The starting design is an antibody Fv modelled against a MoaD/ThiS family protein from Chloroflexota. It sits across a strand face of the target and the surrounding loops.

Starting design: VH: QVQLVQSGAEVKKPGSSVKVSCKASGDSLDNYYFSWVRQAPGQGLEWMGGINLTDGKTNYAPKFQDTVTITADKSTNTVYMEMRSLRSEDTAVYYCASIPGDYTLEFFLDPWGQGTLVTVSS VL: QSALTQPASVSGSPGQSITISCTGTSSDVEGFFFVSWYQQHPGKAPKLMIFDVSERPSGVSNRFSGSKSGNTASLTISGLQVEDEADYYCSSFLLHKDTLVFGGGTKLTVL

Target: MIEITLKFTGEMWARVGIYQTAFEFEGATLGDLLQTIFARYNVRDLVLDANDQFIFRSGVLVNGRSAKYLGGLAAPIHDGAEVILMRPSIGAM

A model of the two together, with the target as the first chain:
Amino acid sequence: MIEITLKFTGEMWARVGIYQTAFEFEGATLGDLLQTIFARYNVRDLVLDANDQFIFRSGVLVNGRSAKYLGGLAAPIHDGAEVILMRPSIGAM
Amino acid sequence: QVQLVQSGAEVKKPGSSVKVSCKASGDSLDNYYFSWVRQAPGQGLEWMGGINLTDGKTNYAPKFQDTVTITADKSTNTVYMEMRSLRSEDTAVYYCASIPGDYTLEFFLDPWGQGTLVTVSS
Amino acid sequence: QSALTQPASVSGSPGQSITISCTGTSSDVEGFFFVSWYQQHPGKAPKLMIFDVSERPSGVSNRFSGSKSGNTASLTISGLQVEDEADYYCSSFLLHKDTLVFGGGTKLTVL
């Protein structure tokens, strides 16, 4: 069981209603974490498309780095990590 | 490769308005975001706001929210910045710059237009 | 002033390395994410040198590198050349404000 700090910004924050929570999951990767997140929060449509690719205008930070530099869904998630789900209000910003 | 070409220099009187254009060219501009950045003489860069070319949605820095309107014409791939109620301190070079439209979220500006000098004087 | 603080000027000699700092100075700069660096020669538009803290665009010399520690990002220019004399700006995305911000700029002089 891994515990992380989970944060929501932009449209994620608006939909979920909280900015930050402690969050636990079983697994080792961002993909494992996202499956647990989607079971609790209705945000899958803001993160992944039907092909499990990150959708336009959304992103995930792991310890302040974009997950795209860490292996995407395969990015390792360690105990005590900070994970931010982002969807800015407009464009790529 | 996207290129940004801006309209020519303007000389304006205080209290008037100016509308600067930025024409984008390139293969695919879908979901490209275009920012306006100004630079007063001898001063630094100041982000003003921007617009998504495809859906027309805008975002403004709080300082400019009441005086600046950013619009786009997708049929000509042109973005506009209109500033109202001009003051002498609005004398600056106004740049357009873009953020690529891809799946991953990016917050850098590349490329930049050549800049448009707007001079506001009595 | 700006949410990002840079030194007003730095200097170095040809062949040396120099570092320009960029420090988040307000609570709005939480985590200091998405740091970019721009070079601007007089009369020219800014040019992107570094994005996402440390990523280098195609066509930018590997003499330019970026890093971050805490709330301070750094641009390092190694093998300094006269042509590197310019103004340098950092920028960041303010996560809670949903906005871009620039630092005040740093004038690099090559002696």
């Amino acid at each position: 069981m891994i515990e992380i700090t989970l944060k929501f910004t932009g449209e994620m924050w608006a939909r979920v209603g909280i900015y930050q929570t402690a969050f636990e999951f079983e697994g080792a990767t961002l993909g494992d974490l996202l499956q647990t997140i989607f079971a609790r929060y209705n945000v899958r449509d803001l993160v992944l498309d039907a092909n499990d690719q990150f959708i336009f205008r959304s992103g995930v930070l792991v310890n302040g780095r974009s997950a795209k530099y860490l292996g995407g869904l395969a990015a390792p998630i360690h105990d005590g990590a900070e994970v931010i789900l982002m969807r800015p209000s407009i464009g790529a910003m | 490769q996207v290129q940004l070409v801006q309209s020519g220099a303007e000389v304006k009187k205080p209290g008037s308005s100016v509308k600067v254009s930025c024409k984008a060219s390139g293969d695919s501009l879908d979901n490209y975001y275009f920012s306006w950045v100004r630079q007063a003489p001898g001063q630094g860069l100041e982000w003003m706001g921007g617009i998504n070319l495809t859906d027309g949605k805008t975002n403004y820095a709080p300082k400019f929210q009441d005086t600046v309107t950013i619009t786009a014409d997708k049929s000509t791939n042109t973005v506009y910045m209109e500033m109202r109620s001009l003051r002498s301190e609005d004398t600056a070079v106004y740049y357009c710059a873009s953020i690529p439209g891809d799946y991953t979220l990016e917050f850098f500006l590349d490329p930049w237009g050549q800049g448009t000098l707007v001079t506001v004087s009595s | 002033q700006s949410a990002l603080t840079q030194p007003a000027s730095v200097s170095g000699s040809p062949g040396q390395s120099i570092t320009i700092s960029c420090t988040g100075t307000s609570s709005d700069v939480e985590g200091f994410f998405f740091v970019s660096w721009y070079q601007q020669h007089p009369g020219k538009a800014p040019k992107l040198m570094i994005f996402d803290v440390s990523e280098r665009p195609s066509g930018v010399s590997n003499r330019f590198s970026g890093s971050k520690s805490g709330n301070t990002a750094s641009l390092t220019i190694s093998g300094l050349q006269v042509e590197d004399e310019a103004d340098y700006y950092c920028s960041s995305f303010l996560l809670h404000k949903d906005t871009l911000v620039f630092g005040g700029g740093t004038k690099l002089t090559v002696l």

All structures and effects described here are computational predictions, evaluated at the interface, with nothing measured. Numbering is sequential along each chain. Binder residues carry VH or VL, and unprefixed residues are the target's.

VH Leu105 and Phe107, with VL Phe33, Phe34, Phe93 and Leu95, cover a hydrophobic patch formed by Leu61, Ile84, Met86 and Pro88. Around it, VH Asp55 pairs with Arg57, VH Glu106 with Lys68, VL Glu30 with Lys7 and VL Glu55 with Arg65. Each variant is compared with the template, the best design so far.

With VH S35T + VH D55G + VL D52S, predicted affinity is about unchanged, and the starting design remains the template. VH position 35 makes no lasting contact either way. VH Gly55 gives up the Arg57 salt bridge, and VL Ser52 loses the hydrogen bonds to Arg65 and Tyr69. The pose shifts, and new contacts from VH Lys57 to Gly91 and Ala92 may help offset the losses.

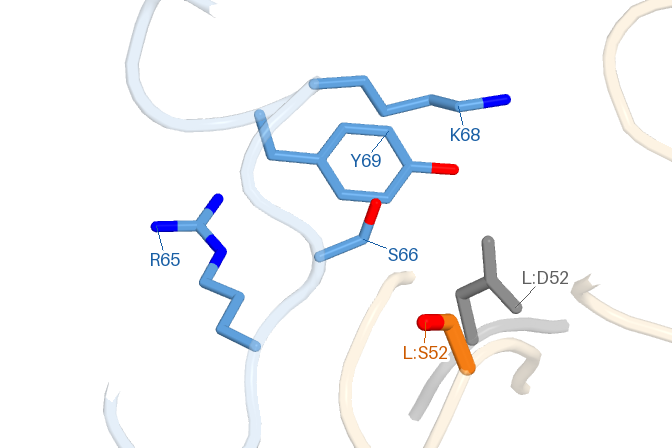
VL D52S beside target Arg65, Ser66, Lys68 and Tyr69, with the old side chain gray, the new one orange and target residues blue. The close-ups each come from a single predicted structure, whose polar contacts are dashed; the text counts only contacts that most of the models share.

For VH N59I + VH T104V + VH F107Y, predicted affinity decreases. The first two positions only graze the target in the template, while VH Phe107 lies against Met86 and Pro88. An added hydroxyl might suit that nonpolar spot poorly, but the variant cannot be placed reliably, so the cause stays open.

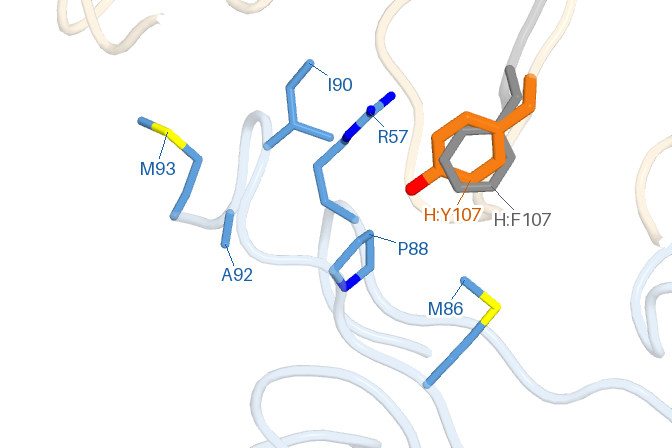
VH F107Y with target Arg57, Met86, Pro88 and Met93.

VL F33L + VL F93W + VL D98I sharply decreases predicted affinity. The mutations remove a ring from Leu61 and Ile84, enlarge the one at Met86, and take away the carboxylate that hydrogen-bonds to Ser89. Any of these could matter, and no dependable pose emerges to distinguish them.

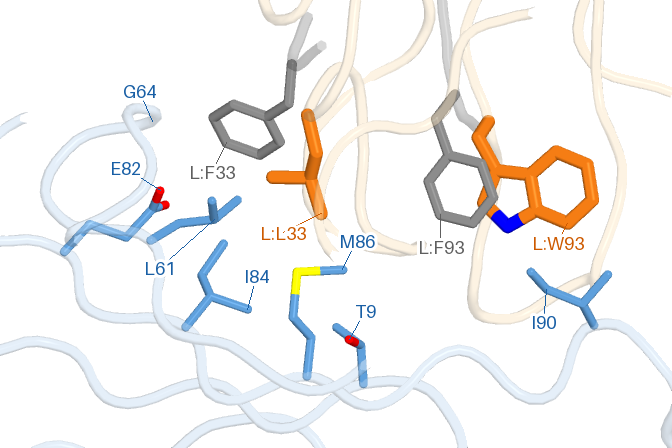
VL F33L + VL F93W with target Leu61, Ile84, Met86 and Ile90.

With VL F34L + VL D98E, predicted affinity increases, and this variant becomes the template. In CDR-L1, VL Leu34 keeps the Leu61 contact but leaves Met86. In CDR-L3, the longer VL Glu98 retains the Ser89 hydrogen bonds and also reaches the Ile90 backbone. That reach may help, as may new CDR-L2 hydrogen bonds to Arg65 and Ser66, although the Lys7 salt bridge is lost.

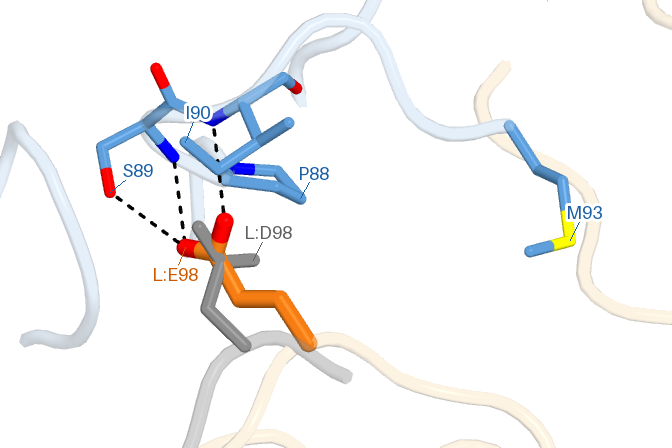
VL D98E with target Pro88, Ser89, Ile90 and Met93.

Predicted affinity decreases steeply for VL F32L + VL D52T + VL F93L. VL position 32 stays clear of the target, and VL Leu93 trades Met93 for Ile90. VL Asp52 lies against Arg65, Ser66 and Tyr69 and bonds to the Ser66 backbone, whereas threonine only brushes Tyr69. This loosening may contribute, though serine was tolerated here in an earlier combination.

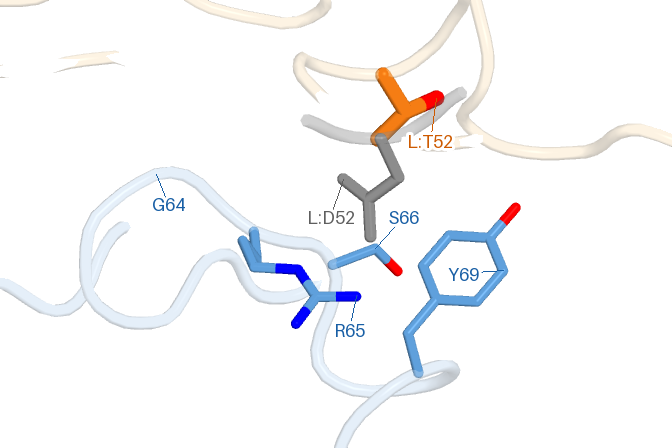
VL D52T with target Gly64, Arg65, Ser66 and Tyr69.

VH T104E + VL D52W also brings a large decrease in predicted affinity. Glutamate might be expected to suit Lys68, which VH Thr104 touches, while tryptophan puts a bulky ring where a small acid meets the Arg65 loop. Crowding is plausible, but the modelled complex is too uncertain to show it.

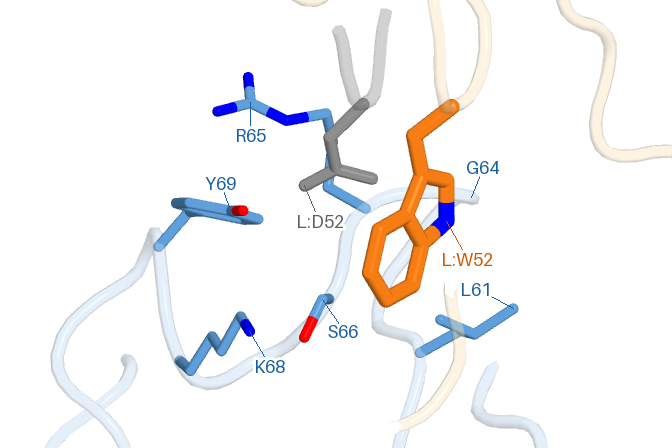
VL D52W with target Arg65, Ser66, Lys68 and Tyr69.

Under VH E106P + VL E55L, predicted affinity decreases sharply, and the binding mode is unresolved. Both mutations remove acids that touch Tyr69 and form salt bridges, VH Glu106 with Lys68 and VL Glu55 with Arg65. Leaving this basic edge without those partners is a likely cost, and proline may also distort CDR-H3.

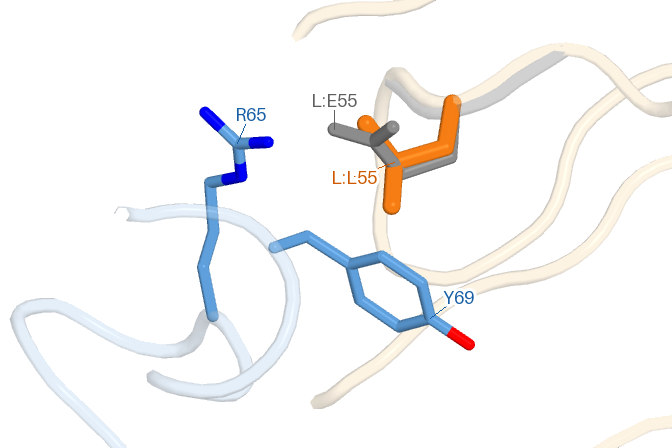
VL E55L near target Arg65 and Tyr69, with the variant overlaid on the earlier design's pose.

VH L105F + VL F93Y decreases predicted affinity. VH Phe105 covers the same stretch as leucine, from Arg57 to Gly59 plus Met86 and Pro88, but loses Met93. VL Tyr93 keeps Met93 and adds Met86. The contacts change too little to explain the result, though a rigid ring may fit the central site less well than leucine.

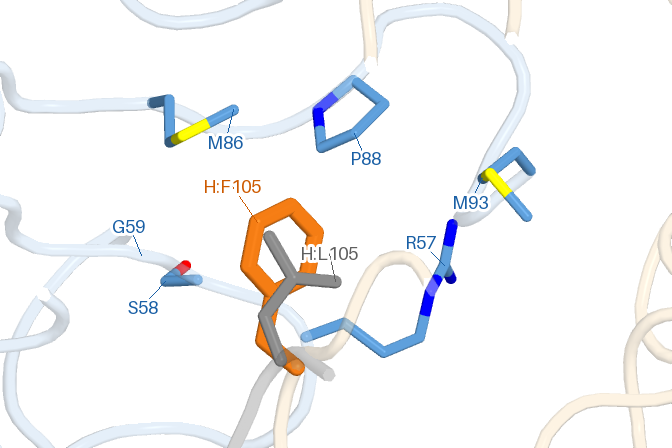
VH L105F with target Arg57, Gly59, Met86, Pro88 and Met93.

For VH K57H + VH D102Y + VL D52M, the decrease in predicted affinity is large. The template loses the lysine touching Gly91, the VH Asp102 salt bridge to Lys68, and the aspartate at the Arg65 loop. Again two acids leave the basic edge, a reasonable explanation that cannot be checked without a trustworthy pose.

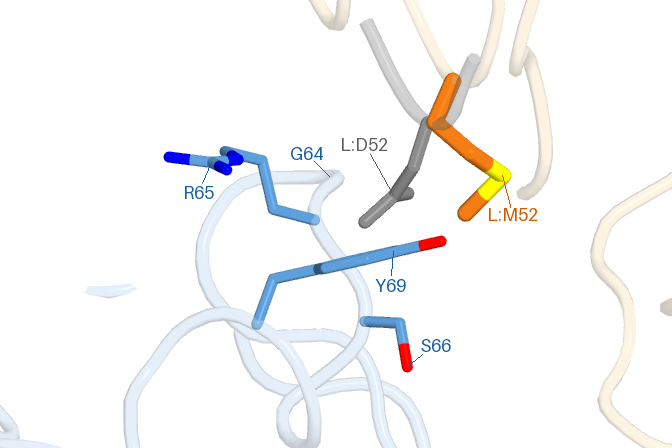
VL D52M with target Gly64, Arg65, Ser66 and Tyr69.

Predicted affinity increases with VH N52Y + VH K57T + VL F32I, which becomes the template. In CDR-H2, VH Asn52 hardly reaches the target, whereas tyrosine rests against Phe56 and Arg57. VH Thr57 gives up Gly91 but removes a positive charge near Arg57, and VL Ile32 just grazes Gly64. Better packing and less repulsion may both contribute.

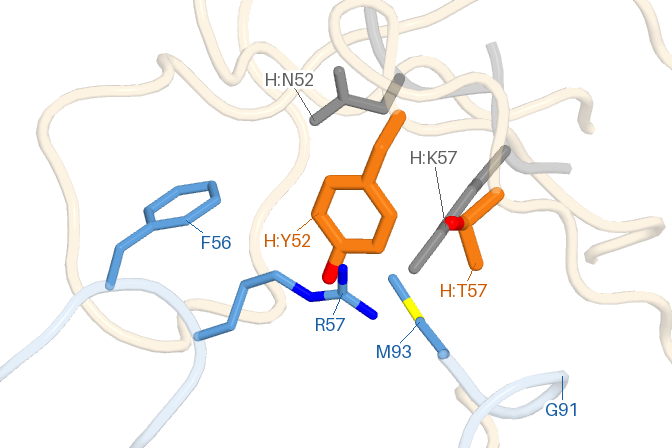
VH N52Y + VH K57T with target Phe56, Arg57, Gly91 and Met93.

VH E106D + VL F33Y increases predicted affinity, and both mutations are carried forward. The shorter VH Asp106 keeps the Lys68 salt bridge and the Tyr69 hydrogen bond. VL Tyr33 preserves the ring contacts with Leu61, Gly64 and Ile84 and adds a hydrogen bond to Glu82. A hydroxyl finding a partner at the rim of the hydrophobic patch is the visible gain, though it is not tested alone.

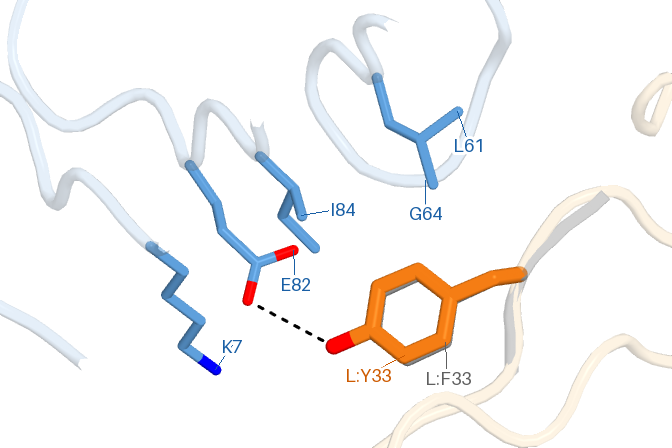
VL F33Y with target Leu61, Gly64, Glu82 and Ile84.

With VL D52R + VL F93I, predicted affinity decreases greatly and no credible pose is found. VL Asp52 forms a salt bridge with Arg65 in this template, so arginine would presumably replace attraction with repulsion. VL Ile93 also removes the aromatic ring that rests on Met86.

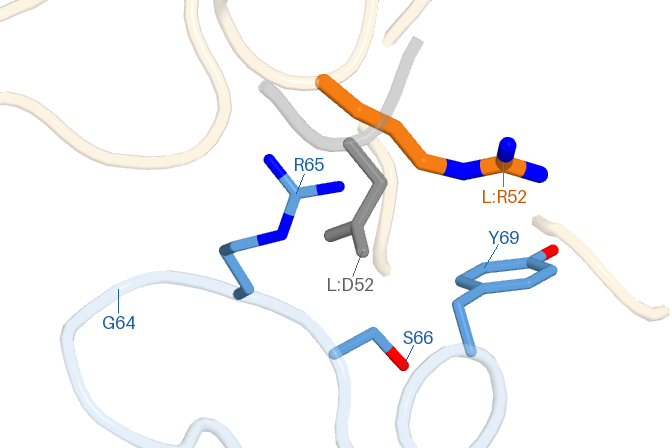
VL D52R with target Gly64, Arg65, Ser66 and Tyr69.

Predicted affinity decreases for VH Y52L + VH Y103L + VL E98Y. VH Leu52 keeps Arg57 but loses Phe56, and VH Leu103 touches Phe56 without the earlier backbone hydrogen bond. VL Tyr98 exchanges the Ser89 backbone bond for bonds to Thr9 and Gly10 and broader packing. These new contacts apparently do not make up for what is lost.

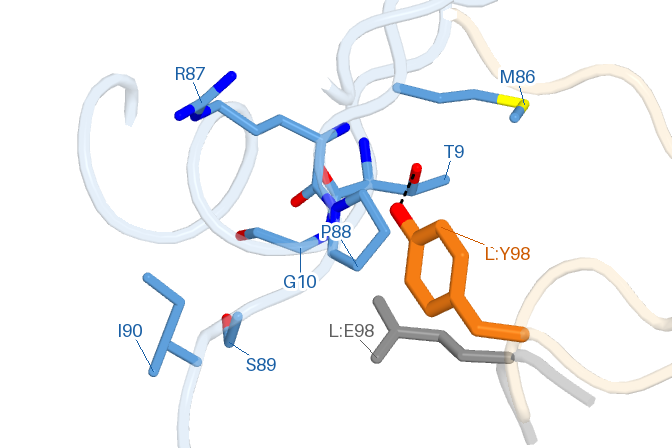
VL E98Y with target Thr9, Gly10, Met86, Pro88 and Ser89.

VH F107W + VL E98P decreases predicted affinity. VH Phe107 only skims Met86 and Pro88 in this template, and the larger tryptophan finds no lasting contact. VL Pro98 still touches Pro88 but cannot accept the Ser89 hydrogen bond with its side chain, which may account for part of the loss.

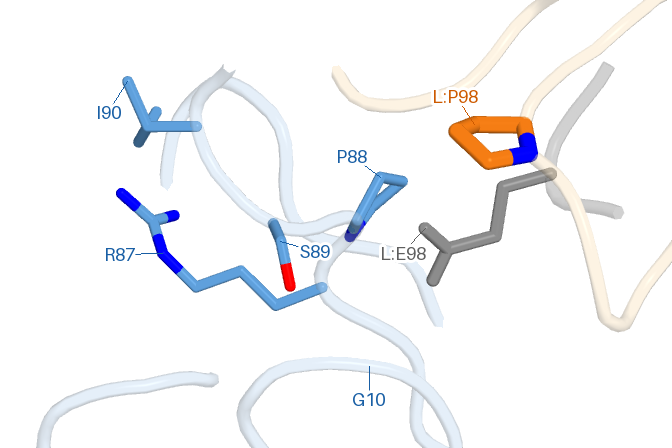
VL E98P with target Pro88, Ser89 and Ile90.

With VH Y103V + VL F93Y + VL K97M, predicted affinity increases, and all three mutations are kept. VH Val103 loses the backbone bond to Phe56 and only brushes that loop, while VL position 97 stays off the target. VL Tyr93 holds Met86 and adds a hydrogen bond to the backbone of Met93, which VH Tyr33 and Trp47 now also contact. VH Tyr52 gains a hydrogen bond to Arg57 as the VH Asp55 salt bridge disappears. Enclosing Met93 may drive the gain, but VL F93Y also appeared in a losing variant, so any benefit seems to depend on context.

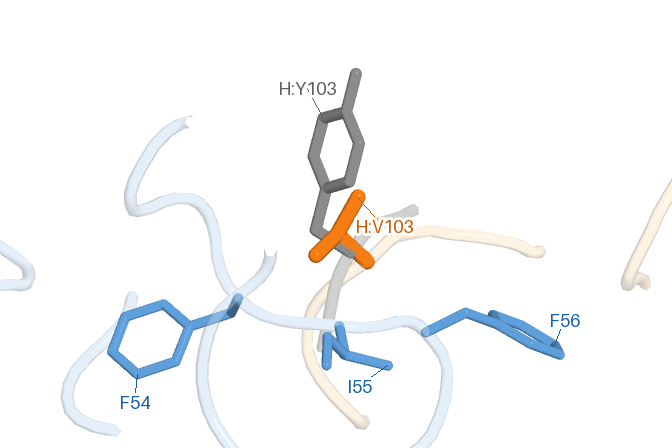
VH Y103V with target Phe54, Ile55 and Phe56.

This variant is the best overall, with a confidently modelled interface and a large increase in predicted affinity over the start. It carries VH N52Y + K57T + Y103V + E106D and VL F32I + F33Y + F34L + F93Y + K97M + D98E.

Final design: VH: QVQLVQSGAEVKKPGSSVKVSCKASGDSLDNYYFSWVRQAPGQGLEWMGGIYLTDGTTNYAPKFQDTVTITADKSTNTVYMEMRSLRSEDTAVYYCASIPGDVTLDFFLDPWGQGTLVTVSS VL: QSALTQPASVSGSPGQSITISCTGTSSDVEGIYLVSWYQQHPGKAPKLMIFDVSERPSGVSNRFSGSKSGNTASLTISGLQVEDEADYYCSSYLLHMETLVFGGGTKLTVL

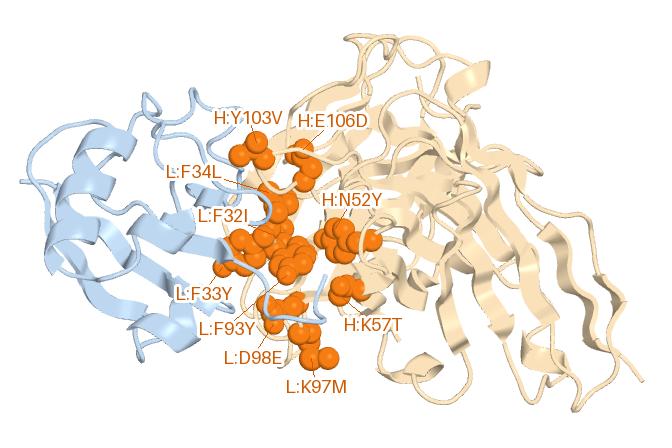
The final complex, with the target pale blue, the binder pale orange and side chains that differ from the start as orange spheres.

For this target, the predictions favor hydrophobic cover over Leu61, Ile84, Met86 and Pro88, with leucine at VH 105 and VL 34 and phenylalanine at VH 107. Tyrosines suit the rim, where a ring can pack while its hydroxyl finds a partner: VL 33 at Glu82, VH 52 at Arg57 and VL 93 at Met93. The edge formed by Arg65, Lys68 and Tyr69 favors acids at VH 102, VH 106, VL 52 and VL 55, and the Ser89 loop favors glutamate at VL 98.

The predictions disfavor bulky or positive residues at VL 52, nonpolar replacements for the edge acids or VL Glu98, larger side chains at VH 105 and 107, and loss of the rings at VL 33 and 93. Because every variant combines mutations, each of these preferences is an inference.